# Mutating a minibinder against a DUF4399 domain-containing protein

The target is a DUF4399 domain-containing protein.

Target sequence: MTPSTSRRWLAAAACVGLFAAAGAARADGVSFVEPKDGATVSSPVHVKFAVDGMTVAPAGTTTPGTGHHHLLIDSGPLPKGEVVPANDKSLHYGKGQTEADVPLPPGDHTLTAQFADGAHRSDGPDWAQTVTVHVK

Starting binder sequence: MSEETRRRLERLYEQLAAASEEGEIRRILREIGEAARGLSDEDIDEVLVQIDQAIAGLEDELFDRAEKFAVNELAEARKAQ

Predicted starting complex, target first:
């Protein structure tokens, strides 16, 4: 079921397919809506997160399949189960925030969005994304 | 966790839920960290969960600062194992 059925007009003919539901479910994971990888930006840097496959909930929520975002500045994804550090380069969005403005000094930085559970343990690299930005 | 420690922590969670000023919140969180010294990693995870539930009513920036302080206090408690 691949590409030959991707043409617009096939909505009327091909579709068989409601169930083939090949509705393009987004792959599970965490991503930055902003900034884009490689972007040149000004400080404060606006960040916006998205997650697919889990539900955002405040820290302290123990429901399986829920979590919240952390932003790791100049470090990469954390191993699953590791407690996310609490320092100047590890910002916590424990109320379930999905947007923030982040002051950064000029230069190149990596930003990692890391999803974590209600006890602040990383969900691992499959639930993280790293982008590089150039801060003017 | 001992029953005495559990009761001490529960009283501290109640005080934390009633607090709204950052200095008071930090003092209570330090006391929670002291009470949690030597607890297992699983018990300390539960302490963090209870802290976050107790402070859920704070404005976002104060919540995040308080939680960051709590994570650091409990990191010290984890070391006492």
């Amino acid at each position: 079921m691949t590409p030959s059925t991707s043409r617009r007009w096939l909505a009327a003919a091909a579709c068989v397919g409601l169930f083939a539901a090949a509705g393009a479910a987004r792959a599970d994971g965490v991503s930055f809506v902003e900034p884009k990888d490689g972007a040149t930006v000004s400080s404060p840097v606006h960040v916006k997160f998205a997650v697919d496959g889990m539900t955002v909930a405040p820290a302290g929520t123990t429901t399986p399949g829920t979590g919240h975002h952390h932003l790791l500045i100049d470090s990469g994804p954390l191993p699953k189960g590791e407690v996310v550090p609490a320092n100047d380069k590890s910002l916590h969005y424990g109320k379930g925030q999905t947007e923030a403005d982040v002051p950064l000094p000029p230069g190149d930085h990596t930003l990692t969005a890391q999803f974590a559970d209600g006890a602040h343990r990383s969900d691992g690299p499959d639930w993280a994304q790293t982008v590089t930005v150039h801060v003017k | 966790m001992s029953e005495e420690t559990r009761r001490r922590l529960e009283r501290l969670y109640e005080q934390l839920a009633a607090a709204s000023e950052e200095g008071e919140i930090r003092r209570i969180l330090r006391e929670i960290g002291e009470a949690a010294r030597g607890l297992s990693d699983e018990d300390i995870d539960e302490v963090l969960v209870q802290i976050d539930q107790a402070i859920a009513g704070l404005e976002d920036e104060l919540f995040d600062r308080a939680e960051k302080f709590a994570v650091n206090e409990l990191a010290e408690a984890r070391k006492a194992q």

Every structure and binding outcome here comes from computation rather than experimental measurement.

## D to S at position 60, R to T at position 78

It would seem that this pair of helix 4 mutations leaves predicted affinity far lower than in the starting design. The binder's D60 normally rests against the target's K95 and Q97 and forms a salt bridge with K95, which neutral serine cannot do. The binder's R78 sits near another positive residue, the target's R121.

Losing the salt bridge may outweigh any relief from repulsion, but the mutant has no reliable bound structure, and the two effects cannot be separated.

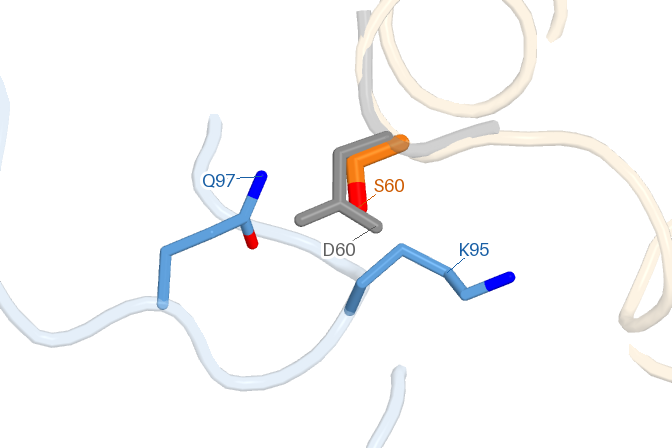
D to S at position 60 beside the target's K95 and Q97, with the old side chain gray, the new one orange and target residues blue. Throughout, dashed lines are the polar contacts of just the one model drawn; the discussion ignores those that don't recur across predictions.

## K to D at position 68

This mutant vs. the starting design: much stronger predicted binding. On helix 4, K68 lies against the target's A86 and N87 and hydrogen bonds to the N87 backbone. Aspartate gives up N87, keeps A86 and gains a hydrogen bond to H92, on a target strand. The binder's L48 also picks up the target's A119.

A short, acidic side chain plausibly suits the histidine's surroundings better than a long, positive one. This mutant becomes the best design so far.

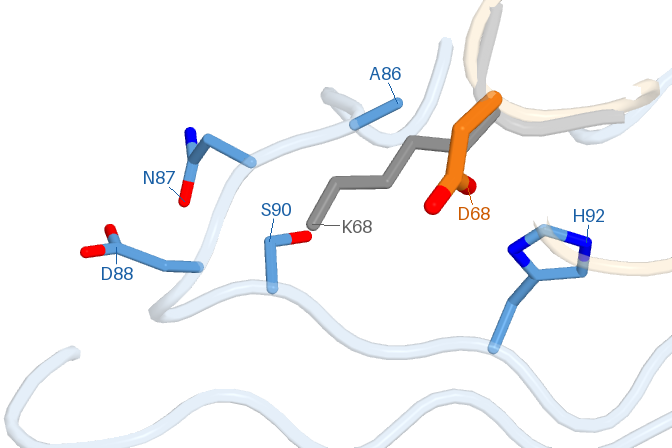
K to D at position 68, with the target's A86, N87 and H92.

## D to L at position 45, V to I at position 49

With these helix 3 mutations, the binder's predicted affinity falls. Leucine still touches the target's A119 and R121 but cannot make aspartate's salt bridge to R121. Isoleucine covers the same target residues as valine: G60, T62 and A119. The binder's L48 loses its contact with A119.

The missing charge pair is a likely cost, though the bulkier isoleucine could contribute. Neither mutation is kept.

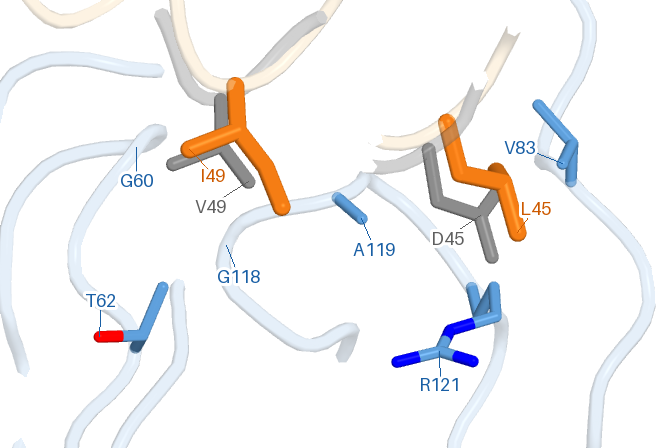
D to L at position 45 and V to I at position 49, near the target's G60, T62, A119 and R121.

## R to E at position 8

It would seem that this mutation leaves predicted affinity about where it was. Position 8 is on helix 1, and neither side chain makes lasting contact with the target, which probably explains why even a charge reversal matters so little. R8 stays.

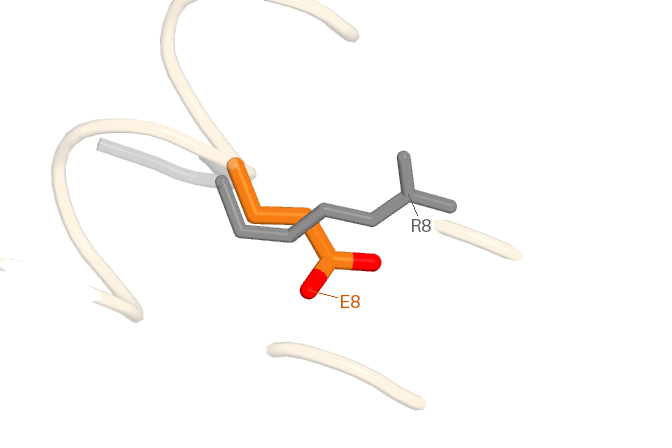
R to E at position 8, with no target residue near enough to draw.

## D to E at position 45

Glutamate vs. the best design so far: much weaker in the prediction. Like aspartate, it touches the target's A119 and R121 and forms the salt bridge with R121. The only contact lost is between the binder's V49 and the target's A119.

The extra methylene may nudge helix 3 out of place, but the contacts do not explain so large a drop. Charge alone appears insufficient here, and D45 stays.

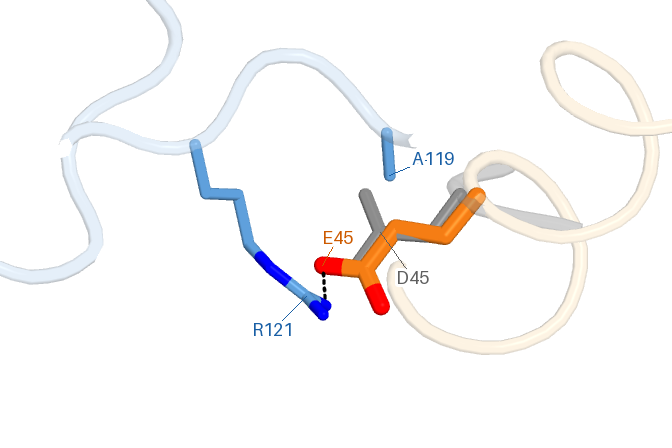
D to E at position 45, beside the target's A119 and R121.

## V to A at position 71

With alanine at this helix 4 position, computed affinity falls sharply. Valine sits snugly against the target's A86, whereas alanine only grazes it. Since A86 offers just a methyl side chain, the binder probably has to supply the bulk that closes this hydrophobic contact. V71 is retained.

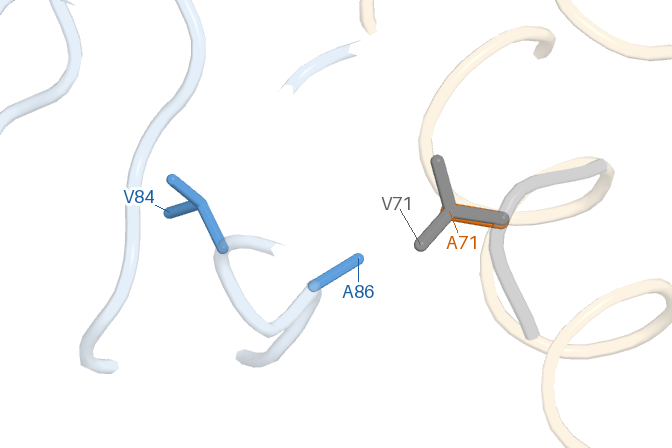
V to A at position 71, with the target's V84 and A86.

## L to I at position 48, F to W at position 63

It would seem that these mutations leave predicted affinity much lower. In the best design so far, L48 on helix 3 contacts the target's A119 and H120, while F63 on helix 4 lies against the target's G94 and K95.

Glycine leaves backbone exposed for a flat ring to cover, and tryptophan may be too large for that space. Isoleucine also moves a branch closer to the helix backbone. With no dependable pose for the mutant, either could be responsible, and both are dropped.

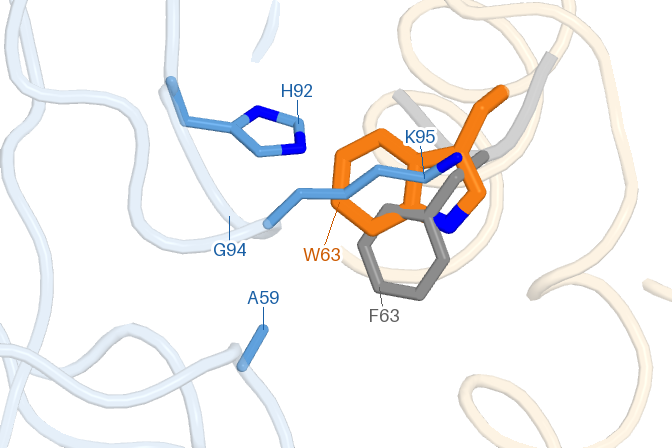
F to W at position 63, near the target's H92, G94 and K95.

## E to Q at position 67

Glutamine vs. the best design so far: weaker modelled binding. From helix 4, E67 touches and hydrogen bonds to the target's H92 and H120. Glutamine touches both but loses the bond to H120. The binder's L48 also comes away from A119 and H120, while its V71 gains contact with H120.

The side chains are nearly the same size, so the carboxylate seems to matter: both its oxygens can accept hydrogen bonds, and glutamine replaces one with a donor. E67 stays.

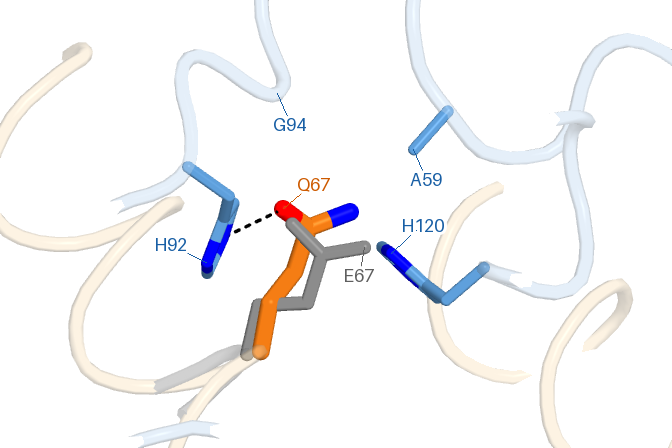
E to Q at position 67, with the target's H92 and H120.

## N to W at position 72

With tryptophan here on helix 4, expected affinity falls. Asparagine hydrogen bonds to the backbone of the target's A86, while the big ring merely brushes that residue. Over on helix 3, V49 loses the target's A119, and D52 loses its hydrogen bond to the target's H120.

Bulk appears to be a poor substitute for a well-placed polar group, and it may shift the whole binder. The mutation is discarded.

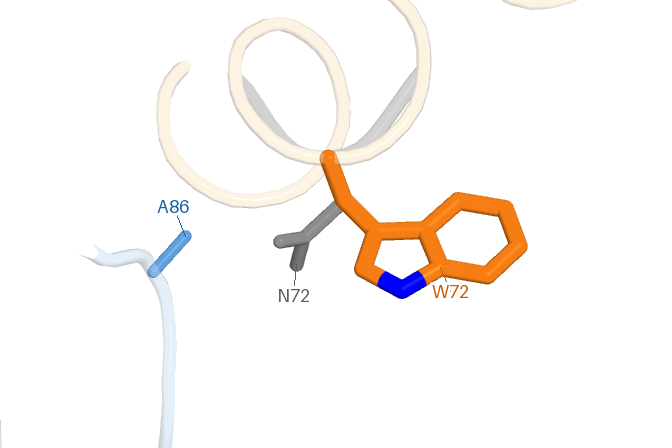
N to W at position 72, next to the target's A86.

## V to N at position 49

It would seem that asparagine leaves modelled affinity lower. Valine spans the target's G60, T62 and A119, but asparagine touches only G60. The binder's D52 and Q53 also lose their hydrogen bonds to H120 and the G60 backbone, respectively, although its V71 gains contact with H120.

A compact hydrophobic side chain probably seats helix 3 against these loops and helps its polar neighbors line up. V49 remains.

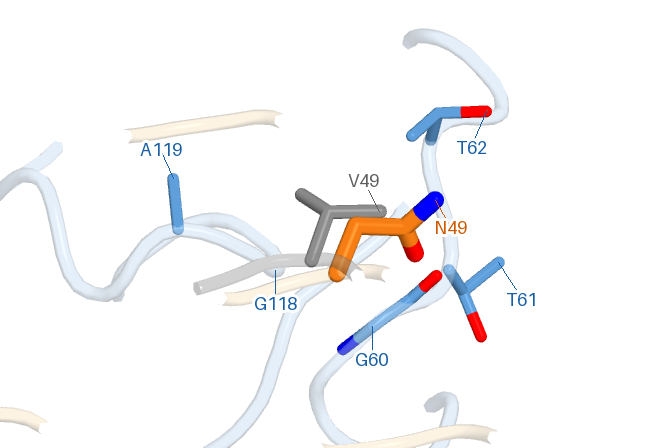
V to N at position 49, with the target's G60, T62 and A119.

## Q to F at position 53, F to M at position 63

This pair vs. the best design so far: far weaker predicted binding. Q53, on helix 3, touches the target's G60 and hydrogen bonds to its backbone, a bond phenylalanine's side chain cannot make. At position 63, flexible methionine replaces the flat ring that covers the target's G94 and K95.

Either loss could matter, and the prediction offers no trustworthy bound arrangement to tell them apart. Both mutations are dropped.

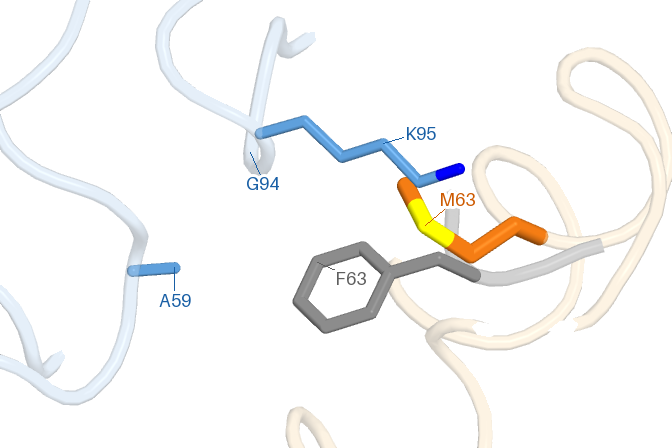
F to M at position 63, near the target's A59, G94 and K95.

## D to L at position 64, R to Y at position 78

With these helix 4 mutations, predicted affinity falls steeply. D64 hydrogen bonds to the target's Q97 and G94 backbone, whereas leucine makes neither bond and only skims H92. Tyrosine removes the positive charge near the target's R121 and settles against V83. Elsewhere, the binder's L48, D52 and D60 lose packing against A119, G60 and K95, respectively.

The change at position 78 looks helpful on paper, so the lost hydrogen bonds are the likelier cause, though neither mutation is tested alone. Neither is kept.

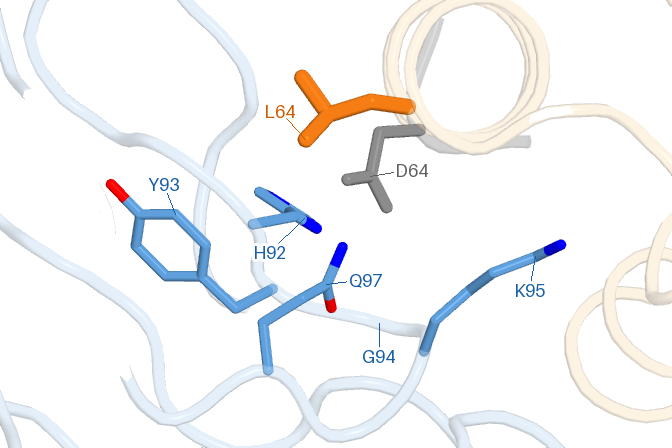
D to L at position 64, with the target's H92, G94 and Q97.

## E to D at position 59, F to I at position 63

It would seem that this combination leaves computed affinity far lower. E59, in the loop between helices 3 and 4, has only glancing contact with the target's K95, and aspartate preserves its charge. Isoleucine is a bigger departure, putting a branched side chain where a ring meets the target's G94 and K95.

That makes position 63 the stronger suspect, although no convincing pose emerges to confirm it. The pair is set aside.

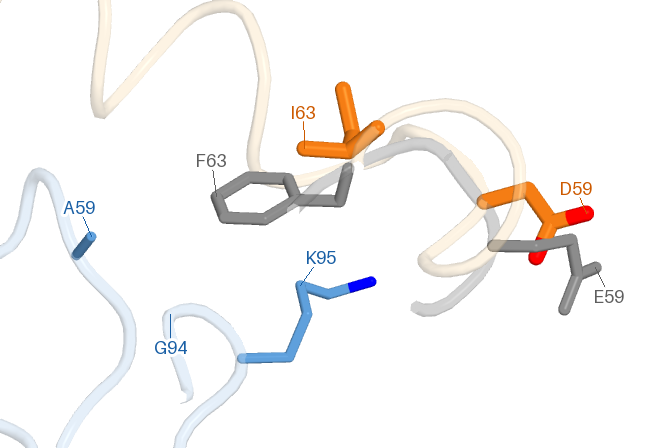
E to D at position 59 and F to I at position 63, with the mutant laid onto the earlier design's pose near the target's G94 and K95.

## D to T at position 52, F to Q at position 63

These mutations vs. the best design so far: much weaker, as modelled. D52, on helix 3, rests on the target's A59 and G60 and hydrogen bonds to H120. Threonine removes its carboxylate, while glutamine puts a polar amide in place of the F63 ring.

Again the bound arrangement is uncertain, and the pair is discarded. Tryptophan, methionine, isoleucine and glutamine at position 63 all share this result, which suggests that phenylalanine matters, though each comes with a second mutation.

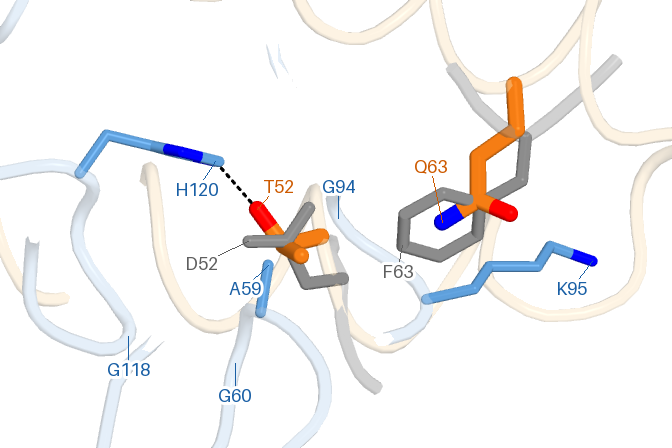
D to T at position 52 and F to Q at position 63, with the target's A59, G60, G94, K95 and H120.

## L to Q at position 48, E to D at position 59

With this pair, the binder's predicted affinity rises. Glutamine keeps leucine's contacts with the target's A119 and H120, and aspartate, like glutamate, only grazes the target's K95. The binder's D68 loses its hydrogen bond to H92, so that bond appears dispensable.

A polar amide may be comfortable beside H120, but the contacts do not explain the gain, and neither mutation can take sole credit. Both join D68 in the best design so far. This also strengthens the suspicion that I63, rather than D59, caused the earlier drop.

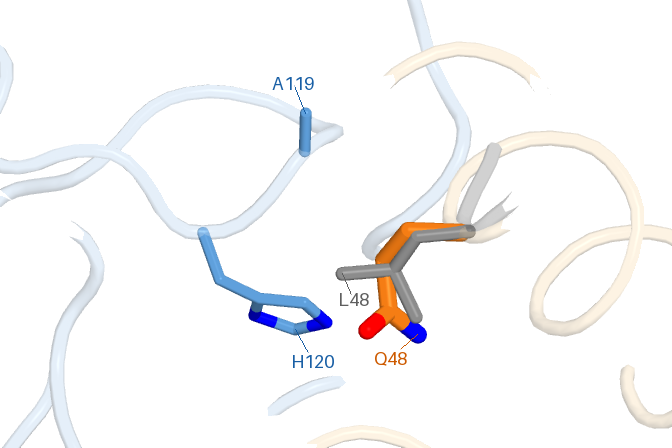
L to Q at position 48, beside the target's A119 and H120.

## N to Y at position 72

It would seem that tyrosine leaves expected affinity much lower. Like tryptophan, it gives up asparagine's hydrogen bond to the backbone of the target's A86 and hardly touches that residue. Its hydroxyl makes no replacement bond, perhaps because the ring holds it too far out. N72 stays.

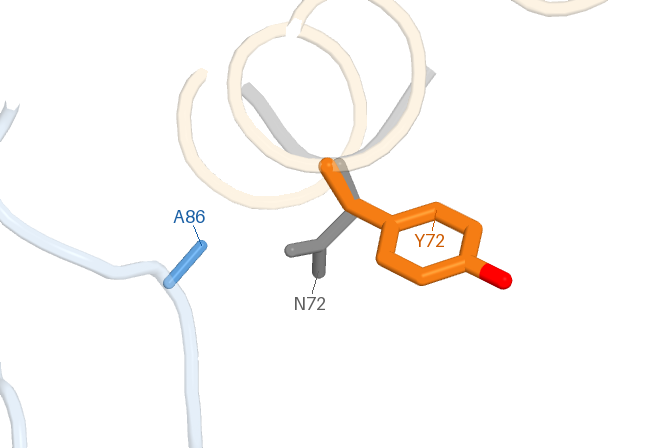
N to Y at position 72, next to the target's A86.

## A to G at position 56, L to F at position 58

This mutant vs. the best design so far: roughly equivalent in predicted binding. A56 near the end of helix 3 and L58 in the following loop both hydrogen bond to the target's K95 through their backbones. Glycine and phenylalanine preserve those bonds, which probably explains the tolerance. With no clear gain, neither is carried forward.

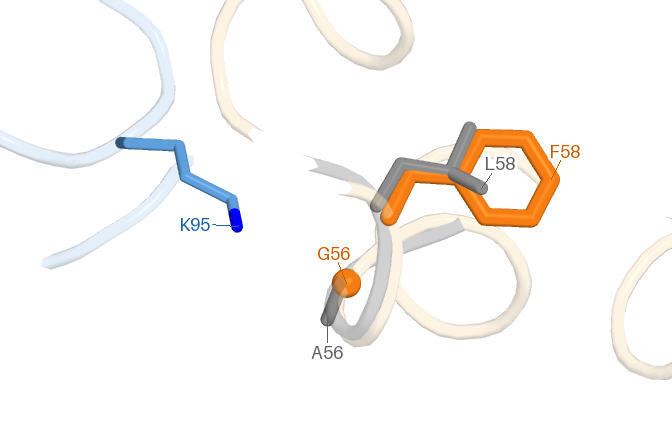
A to G at position 56 and L to F at position 58, beside the target's K95.

## What this target wants from a binder

The best design overall carries K to D at position 68, L to Q at position 48 and E to D at position 59. Its interface is confidently modelled, and it is predicted to bind much more strongly than the starting design.

Final binder sequence: MSEETRRRLERLYEQLAAASEEGEIRRILREIGEAARGLSDEDIDEVQVQIDQAIAGLDDELFDRAEDFAVNELAEARKAQ

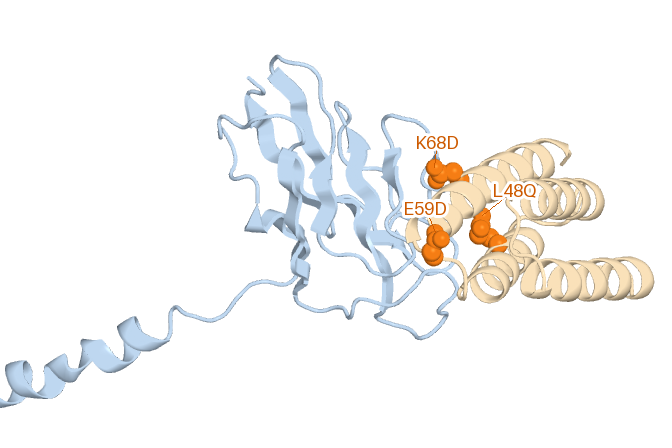
The final complex, with the target pale blue, the binder pale orange and the side chains that differ from the start as orange spheres.

The predictions favor a binder whose helices 3 and 4 meet the target's loops and H92 with well-placed acidic side chains. The clearest cases are aspartate at 45 for the target's R121, glutamate at 67 for its histidines, and aspartate rather than lysine at 68. Paired mutations give less direct support for the binder's D52, D60 and D64, which face H120, K95 and Q97, respectively.

Hydrophobic contacts are favored in particular places: valine at 49 against the target's G60, T62 and A119, valine at 71 against A86, and probably phenylalanine at 63 over G94 and K95. Amides suit position 72 and probably 53, where they bond to the target's backbone. Glutamine at 48 is favored together with aspartate at 59, while positions 8, 56 and 58 tolerate the changes tried.

The predictions argue against neutralizing the interface acids, lengthening D45, making position 49 polar, shrinking V71, or trading the backbone hydrogen bond at 72 for a large aromatic ring.